Scientist: A leucine in a loop near the target's N terminus lies among several side chains of our starting nanobody. The target is immunity protein 50 of a polymorphic toxin system, from the Rhizobium/Agrobacterium group.

Target sequence: MKAVAEKLVWTDADFADMGWHDAQLYSISFPDDNHQIRLDIDYIFNWHWQNNHCLGWDVAPCDIIFQSVSDLRIDIDMRNNFPLCINDIRRSNKRATGTFTSWDYAVELDLGVIKFVATGYTQTLRQQPIFSNSQSLTHR

Starting nanobody: QLQLVESGGGLVQAGGSLRLSCTASGSIYIMGWFRQGPGKEREFVAYIKVESGSTMYADSVKGRFTISRDNAKNTLYLQMNSLKSEDTAVYYCAAVGLSDLGGQVWGKGTRVTVSS

Structure prediction before any mutation:
Amino acid sequence: MKAVAEKLVWTDADFADMGWHDAQLYSISFPDDNHQIRLDIDYIFNWHWQNNHCLGWDVAPCDIIFQSVSDLRIDIDMRNNFPLCINDIRRSNKRATGTFTSWDYAVELDLGVIKFVATGYTQTLRQQPIFSNSQSLTHR
Amino acid sequence: QLQLVESGGGLVQAGGSLRLSCTASGSIYIMGWFRQGPGKEREFVAYIKVESGSTMYADSVKGRFTISRDNAKNTLYLQMNSLKSEDTAVYYCAAVGLSDLGGQVWGKGTRVTVSS
């Protein structure tokens, strides 16, 4: 929550402090000449617990943009289920080539997975987080 | 090095208007305003993404404040209308430059005082 109060941008340097579990995924852009992937999500900034019950969430619509994307694979089966939720975003196989660092990223979804290599990402808010009794925002 | 210079703060009566400016010395990804009132934590006010022009406002200022940018001057503006005593704060410009997306930079701040 304090990071939201004073930050305009979250990056891959913040990865250890970020958690995407239960974030609803609304869209993915396919990369073009900019080699970027954009994910449109409802990011949960805070979980309000009382006596082992979650009373609600601070949720904001966010854009995550991954940079220098390669080796993109999308494996999603949504035949009877909408919308998609993120279980976790994982990364592995850190590589340094000159001044660049890259990772293998996996966006693990309830109905599939999106995998790619990227040098980093930015996450920005489209709206201030609001308290909600739902993990996703209703007017998207 | 990205540098930010704010101006435009001052004393104004409730219901009045002020315009704050922030000039940047480099290429910008996103710029915004934060404020810190007496005895309060610093809070978000508004931002603008430079390439897309997308903006966001804190709920407390929506409809009263307008963020805008003059790309030729590399200058961010905050038009503050219908000012309230609750808007009294030091206003800080913040920006993230294109050369270091993890490096947020702050201005020194400009004081706004709204008298009743």

What surrounds that leucine?

Colleague: It is target L8, and binder I30, F34, Y47 and Q104 all touch it. Numbering runs sequentially along each chain, with no antibody scheme. Every structure and outcome here comes from a prediction model, and none is measured.

Scientist: What do the binder edits Y29S and Q104M do together?

Colleague: The design ranks far worse than the start, our reference until something outranks it. Y29 lies against target V9, while Q104 hydrogen-bonds to the backbone of target E6 and L8. Serine lacks the ring and methionine the amide, and the binder is no longer placed reliably. Either loss could be responsible.

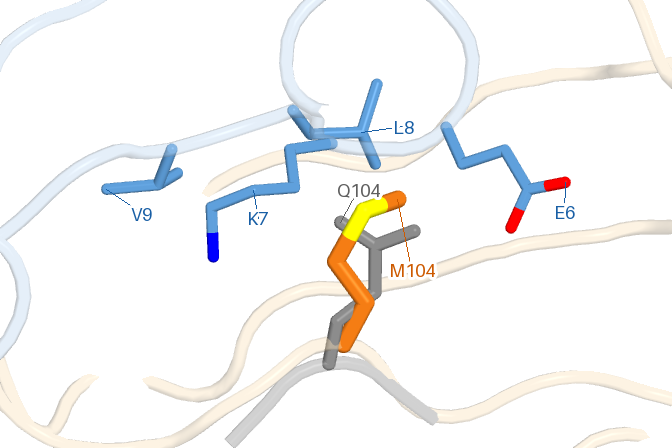
Q104M overlaid on the reference pose near target E6, K7, L8 and V9, with the old side chain gray, the new one orange and target residues blue. Dashes in these pictures mark polar contacts in a single prediction; the description keeps to bonds found in a majority of the models.

Scientist: And I30N?

Colleague: Predicted binding is much weaker. I30 rests against target L8, whereas the asparagine design has no dependable pose. A polar amide probably makes a poor partner for that leucine.

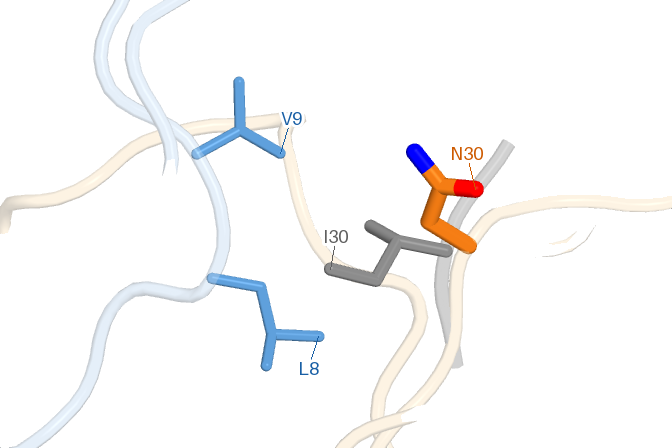
I30N on the reference pose, beside target L8 and V9.

Scientist: How about I30V with A94G?

Colleague: That ranks far worse, with the binding position uncertain. In the reference, I30 contacts target L8 and A94 grazes it. Shrinking both may loosen the packing, and glycine may make the framework more flexible, but their effects can't be separated.

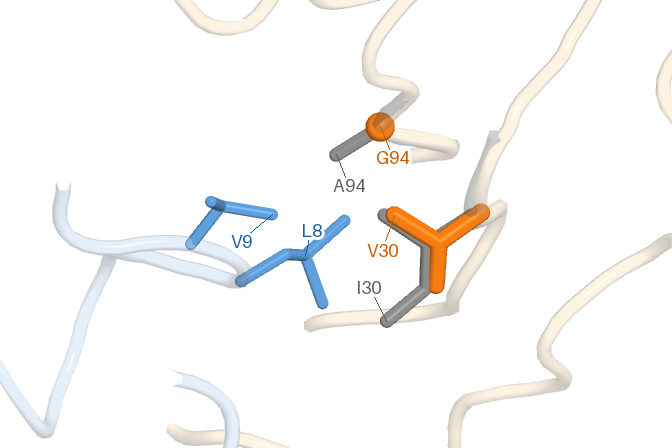
I30V and A94G on the reference pose, with target L8 and V9.

Scientist: What does G102S do?

Colleague: It is predicted to be helpful, and this design becomes the reference. Glycine brushes target T11, while serine brushes both T11 and A13. Such light contacts explain little, though serine may also restrain the binder's loop.

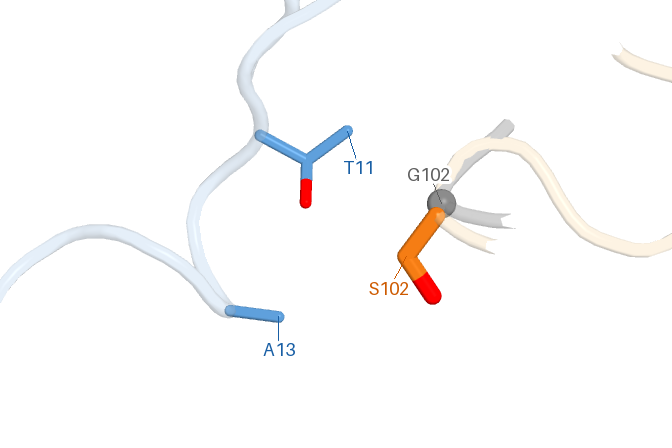
G102S beside target T11 and A13.

Scientist: What about Q104L?

Colleague: It is predicted to diminish binding sharply. Glutamine touches target L8 and bonds to the backbone of E6 and L8; with leucine, no trustworthy pose emerges. Leucine's side chain cannot form hydrogen bonds, so hydrophobic contact alone seems insufficient here.

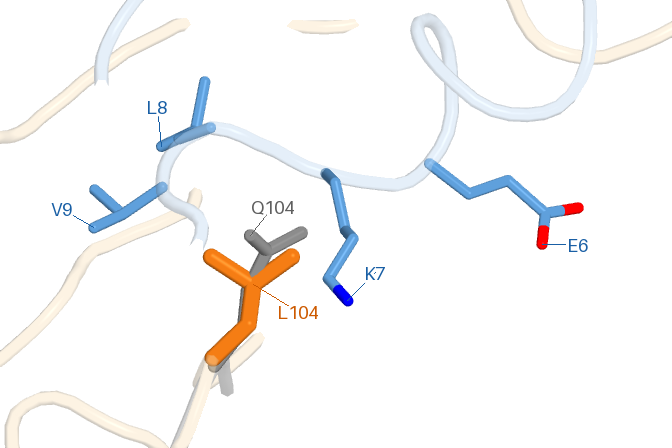
Q104L with target E6, K7, L8 and V9.

Scientist: And K49D with Q104K?

Colleague: The pair ranks far worse, leaving the binder's placement unresolved. K49 hydrogen-bonds to target T124, and aspartate would put a negative charge near target D63. Lysine at binder position 104 cannot both donate and accept hydrogen bonds as glutamine does. Both are plausible causes.

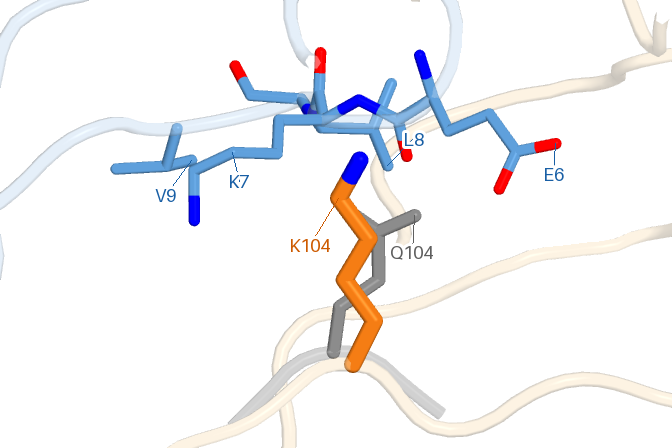
Q104K on the reference pose, near target E6, K7, L8 and V9.

Scientist: How does I30L fare?

Colleague: Predicted binding is far weaker. In the current reference, I30 touches target L8 and V9, but leucine keeps only L8. A salt bridge gained between binder K49 and target D63 doesn't compensate. These side chains are isomers, so shape appears to matter as well as hydrophobicity.

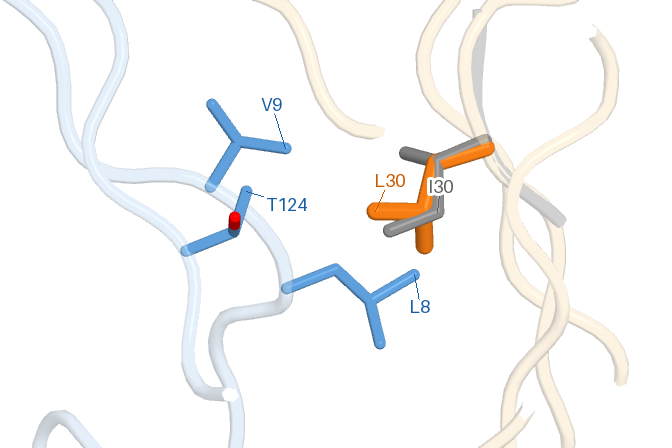
I30L with target L8, V9 and T124.

Scientist: What happens with Y29E and Y47M?

Colleague: The design ranks worse. Glutamate gives up Y29's contact with target V9 and its hydrogen bond to target T122. Methionine keeps target L8 but loses Y47's packing and backbone bond at target L125. Elsewhere, binder V96 gains target L8, while binder F34 loses target A5 and binder F44 loses L8. Neither edit can be blamed alone.

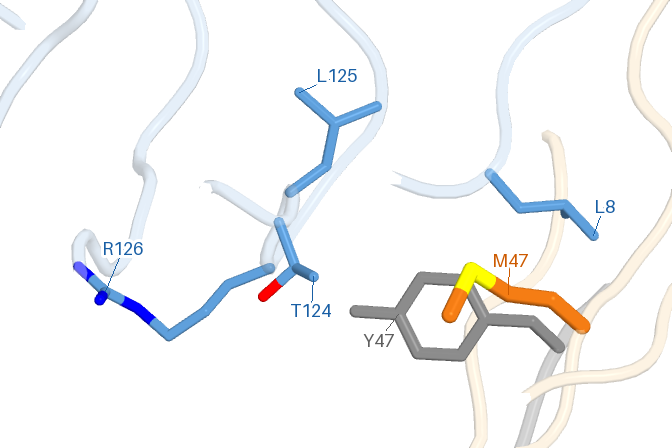
Y47M with target L8, T124, L125 and R126.

Scientist: And Y47N?

Colleague: It is predicted to boost binding, and joins G102S in the reference. Asparagine also keeps target L8 and gives up L125, so tyrosine's bond there looks dispensable. Binder F44 loses target L8, while binder R42 gains contact with target E6, which may contribute to the improvement.

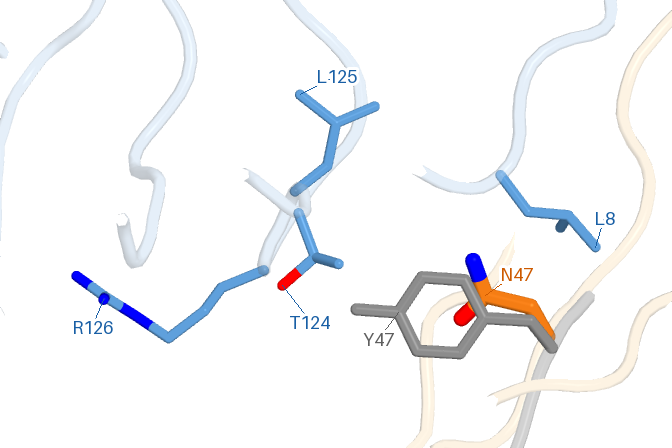
Y47N with target L8, T124, L125 and R126.

Scientist: What about I30V with S102D?

Colleague: Together they are predicted to be very harmful. Valine retains the contact with target L8. Binder S102 hydrogen-bonds to target T11 in this reference, whereas aspartate sits against T11 and A13 without that bond. The cost could come from the new charge, the smaller valine or both.

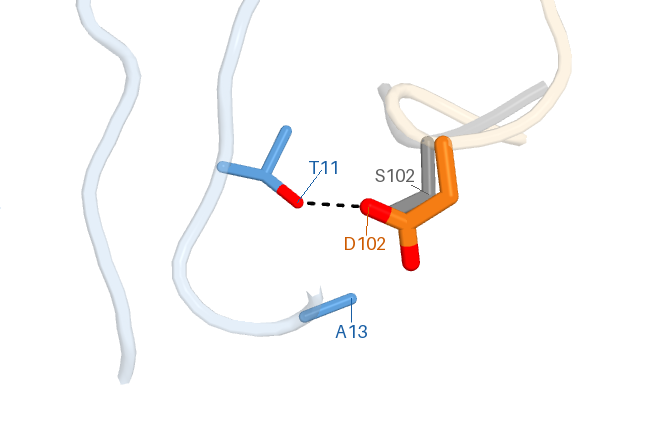
S102D beside target T11 and A13.

Scientist: How does M56Y rank?

Colleague: Far worse. Methionine lies along target L125, R126, Q127 and Q128, and with tyrosine the model can't settle on a pose. A rigid ring may adapt to this stretch less easily than a flexible chain.

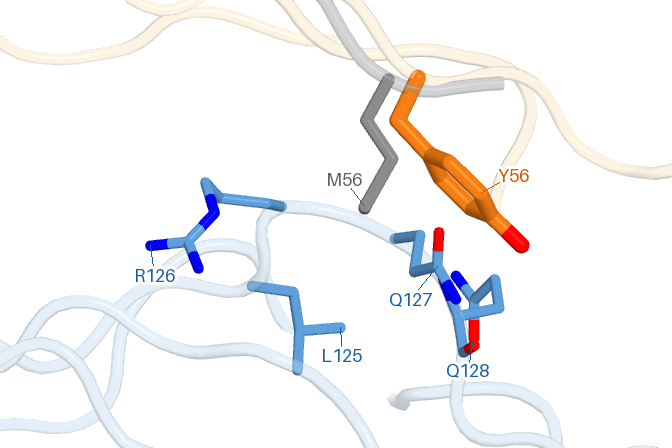
M56Y with target L125, R126, Q127 and Q128.

Scientist: What do Y29F and V50W give?

Colleague: Predicted binding is stronger, and both edits enter the reference. Phenylalanine loses the hydrogen bond to target T122, but still packs against V9 and T122 and adds T124. Binder position 50 makes no consistent target contact with either side chain. The ring's wider contact is a possible explanation, but an indirect effect of tryptophan can't be excluded.

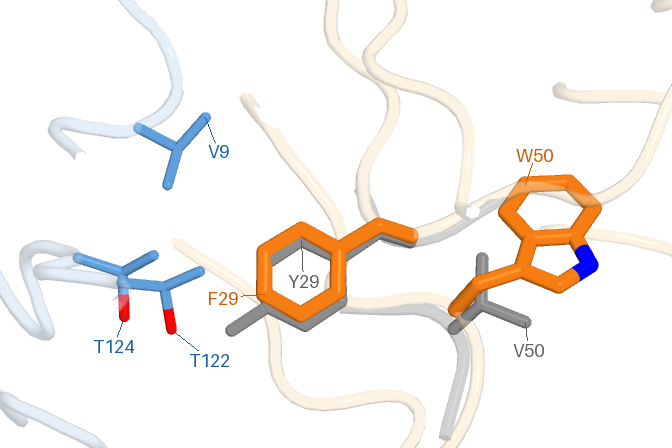
Y29F and V50W with target V9, T122 and T124.

Scientist: And M56Y on this reference?

Colleague: It ranks worse. Tyrosine keeps methionine's contacts with target L125, R126 and Q127 and adds Q128, so the contacts don't explain the drop. Touching more of the target need not mean fitting it better.

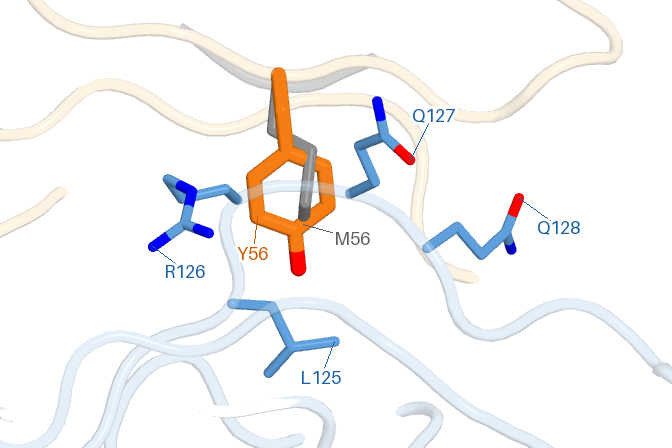
M56Y beside target L125, R126, Q127 and Q128.

Scientist: What about M31I?

Colleague: It is predicted to be harmless, with no real gain, so the reference stands. Methionine only skims target L8, and isoleucine makes no lasting contact, which suggests a peripheral position.

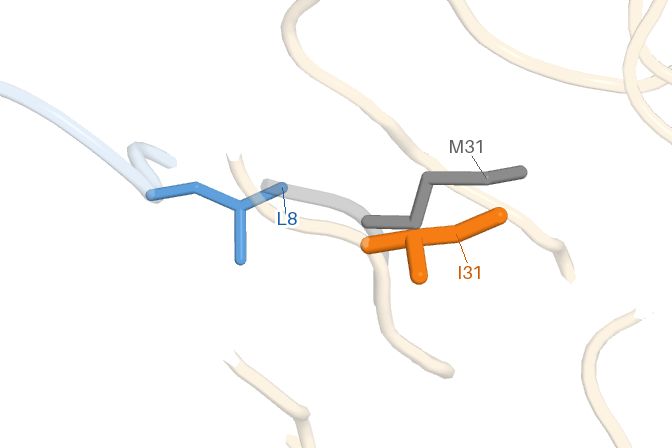
M31I near target L8.

Scientist: And M31I with S102A?

Colleague: The rank is essentially unchanged, and neither edit is kept. Isoleucine here skims target L8 as methionine does. Alanine trades serine's hydrogen bond to target T11 for light contact with T11 and A13, so that bond appears unnecessary.

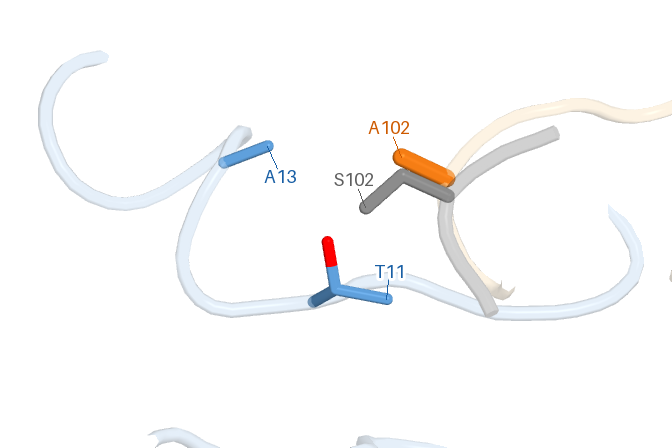
S102A beside target T11 and A13.

Scientist: What does S102D do alone?

Colleague: Predicted binding is much weaker. The bond to target T11 disappears, aspartate finds no stable partner, and binder R42 loses its salt bridge to target E6. Since alanine seems tolerated, charge or added bulk is a likelier cause than the missing bond. This edit could also account for the poor rank of its pairing with I30V.

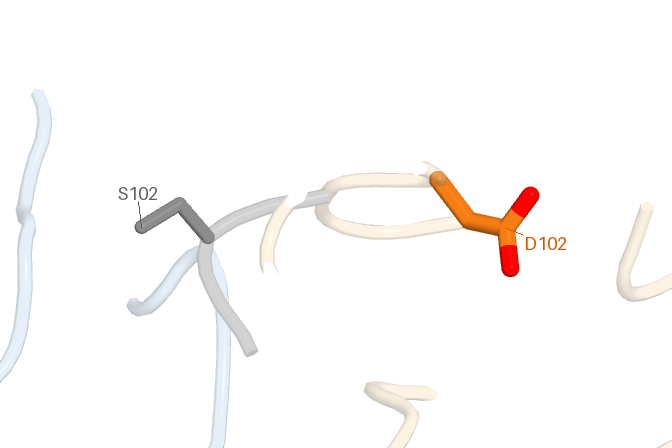
S102D with the old binder overlaid on the new pose, and no target residue near enough to draw.

Scientist: How about I30T with L101K?

Colleague: That design ranks far worse and has no reliable pose. In the reference, I30 contacts target L8 and L101 contacts target T122. Adding a hydroxyl and a charge probably disrupts this nonpolar packing, though each edit's share is unknown.

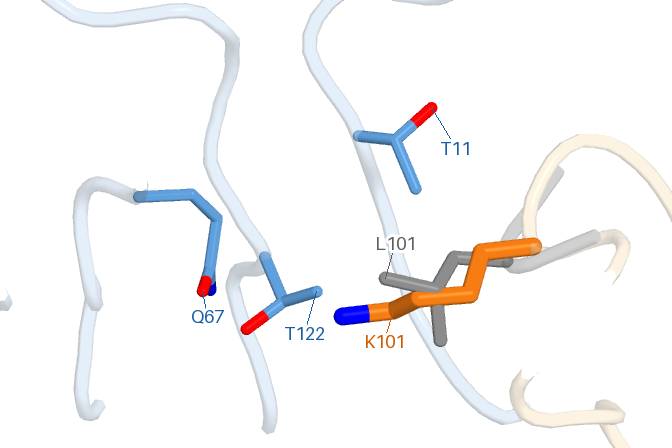
L101K on the reference pose, with target T11, Q67 and T122.

Scientist: Which design is best overall?

Colleague: The one carrying Y29F, Y47N, V50W and G102S. It ranks far better than the start, and its interface is predicted with confidence.

Its sequence: QLQLVESGGGLVQAGGSLRLSCTASGSIFIMGWFRQGPGKEREFVANIKWESGSTMYADSVKGRFTISRDNAKNTLYLQMNSLKSEDTAVYYCAAVGLSDLSGQVWGKGTRVTVSS

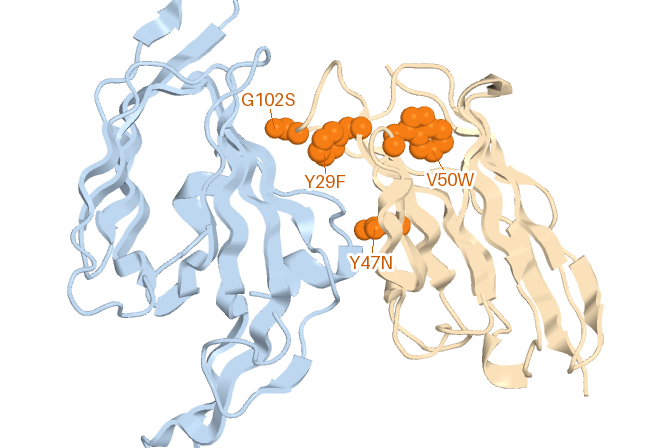
The whole final complex, with the target pale blue, the binder pale orange and side chains that differ from the start as orange spheres.

Scientist: So what does this target want from a binder?

Colleague: The predictions favor a close fit around target E6 to V9. Binder I30 supplies a suitably branched hydrophobic side chain against L8, and Q104 an amide for the target backbone. Binder F34, R42, V96 and W106 also contact this stretch, though no edit tests them. At binder position 47, asparagine is preferred to tyrosine.

Along target T122 to Q127, the favored design uses an aromatic ring at binder position 29, flexible methionine at 56 and leucine at 101, while K49 reaches target T124 and D63. Evidence for positions 29, 49 and 101 comes only from paired edits, and the benefit of F29 can't be separated from W50.

Binder position 102 does best with serine or alanine. The predictions argue against aspartate there, tyrosine at 56, asparagine or leucine at 30, and giving up the amide at 104.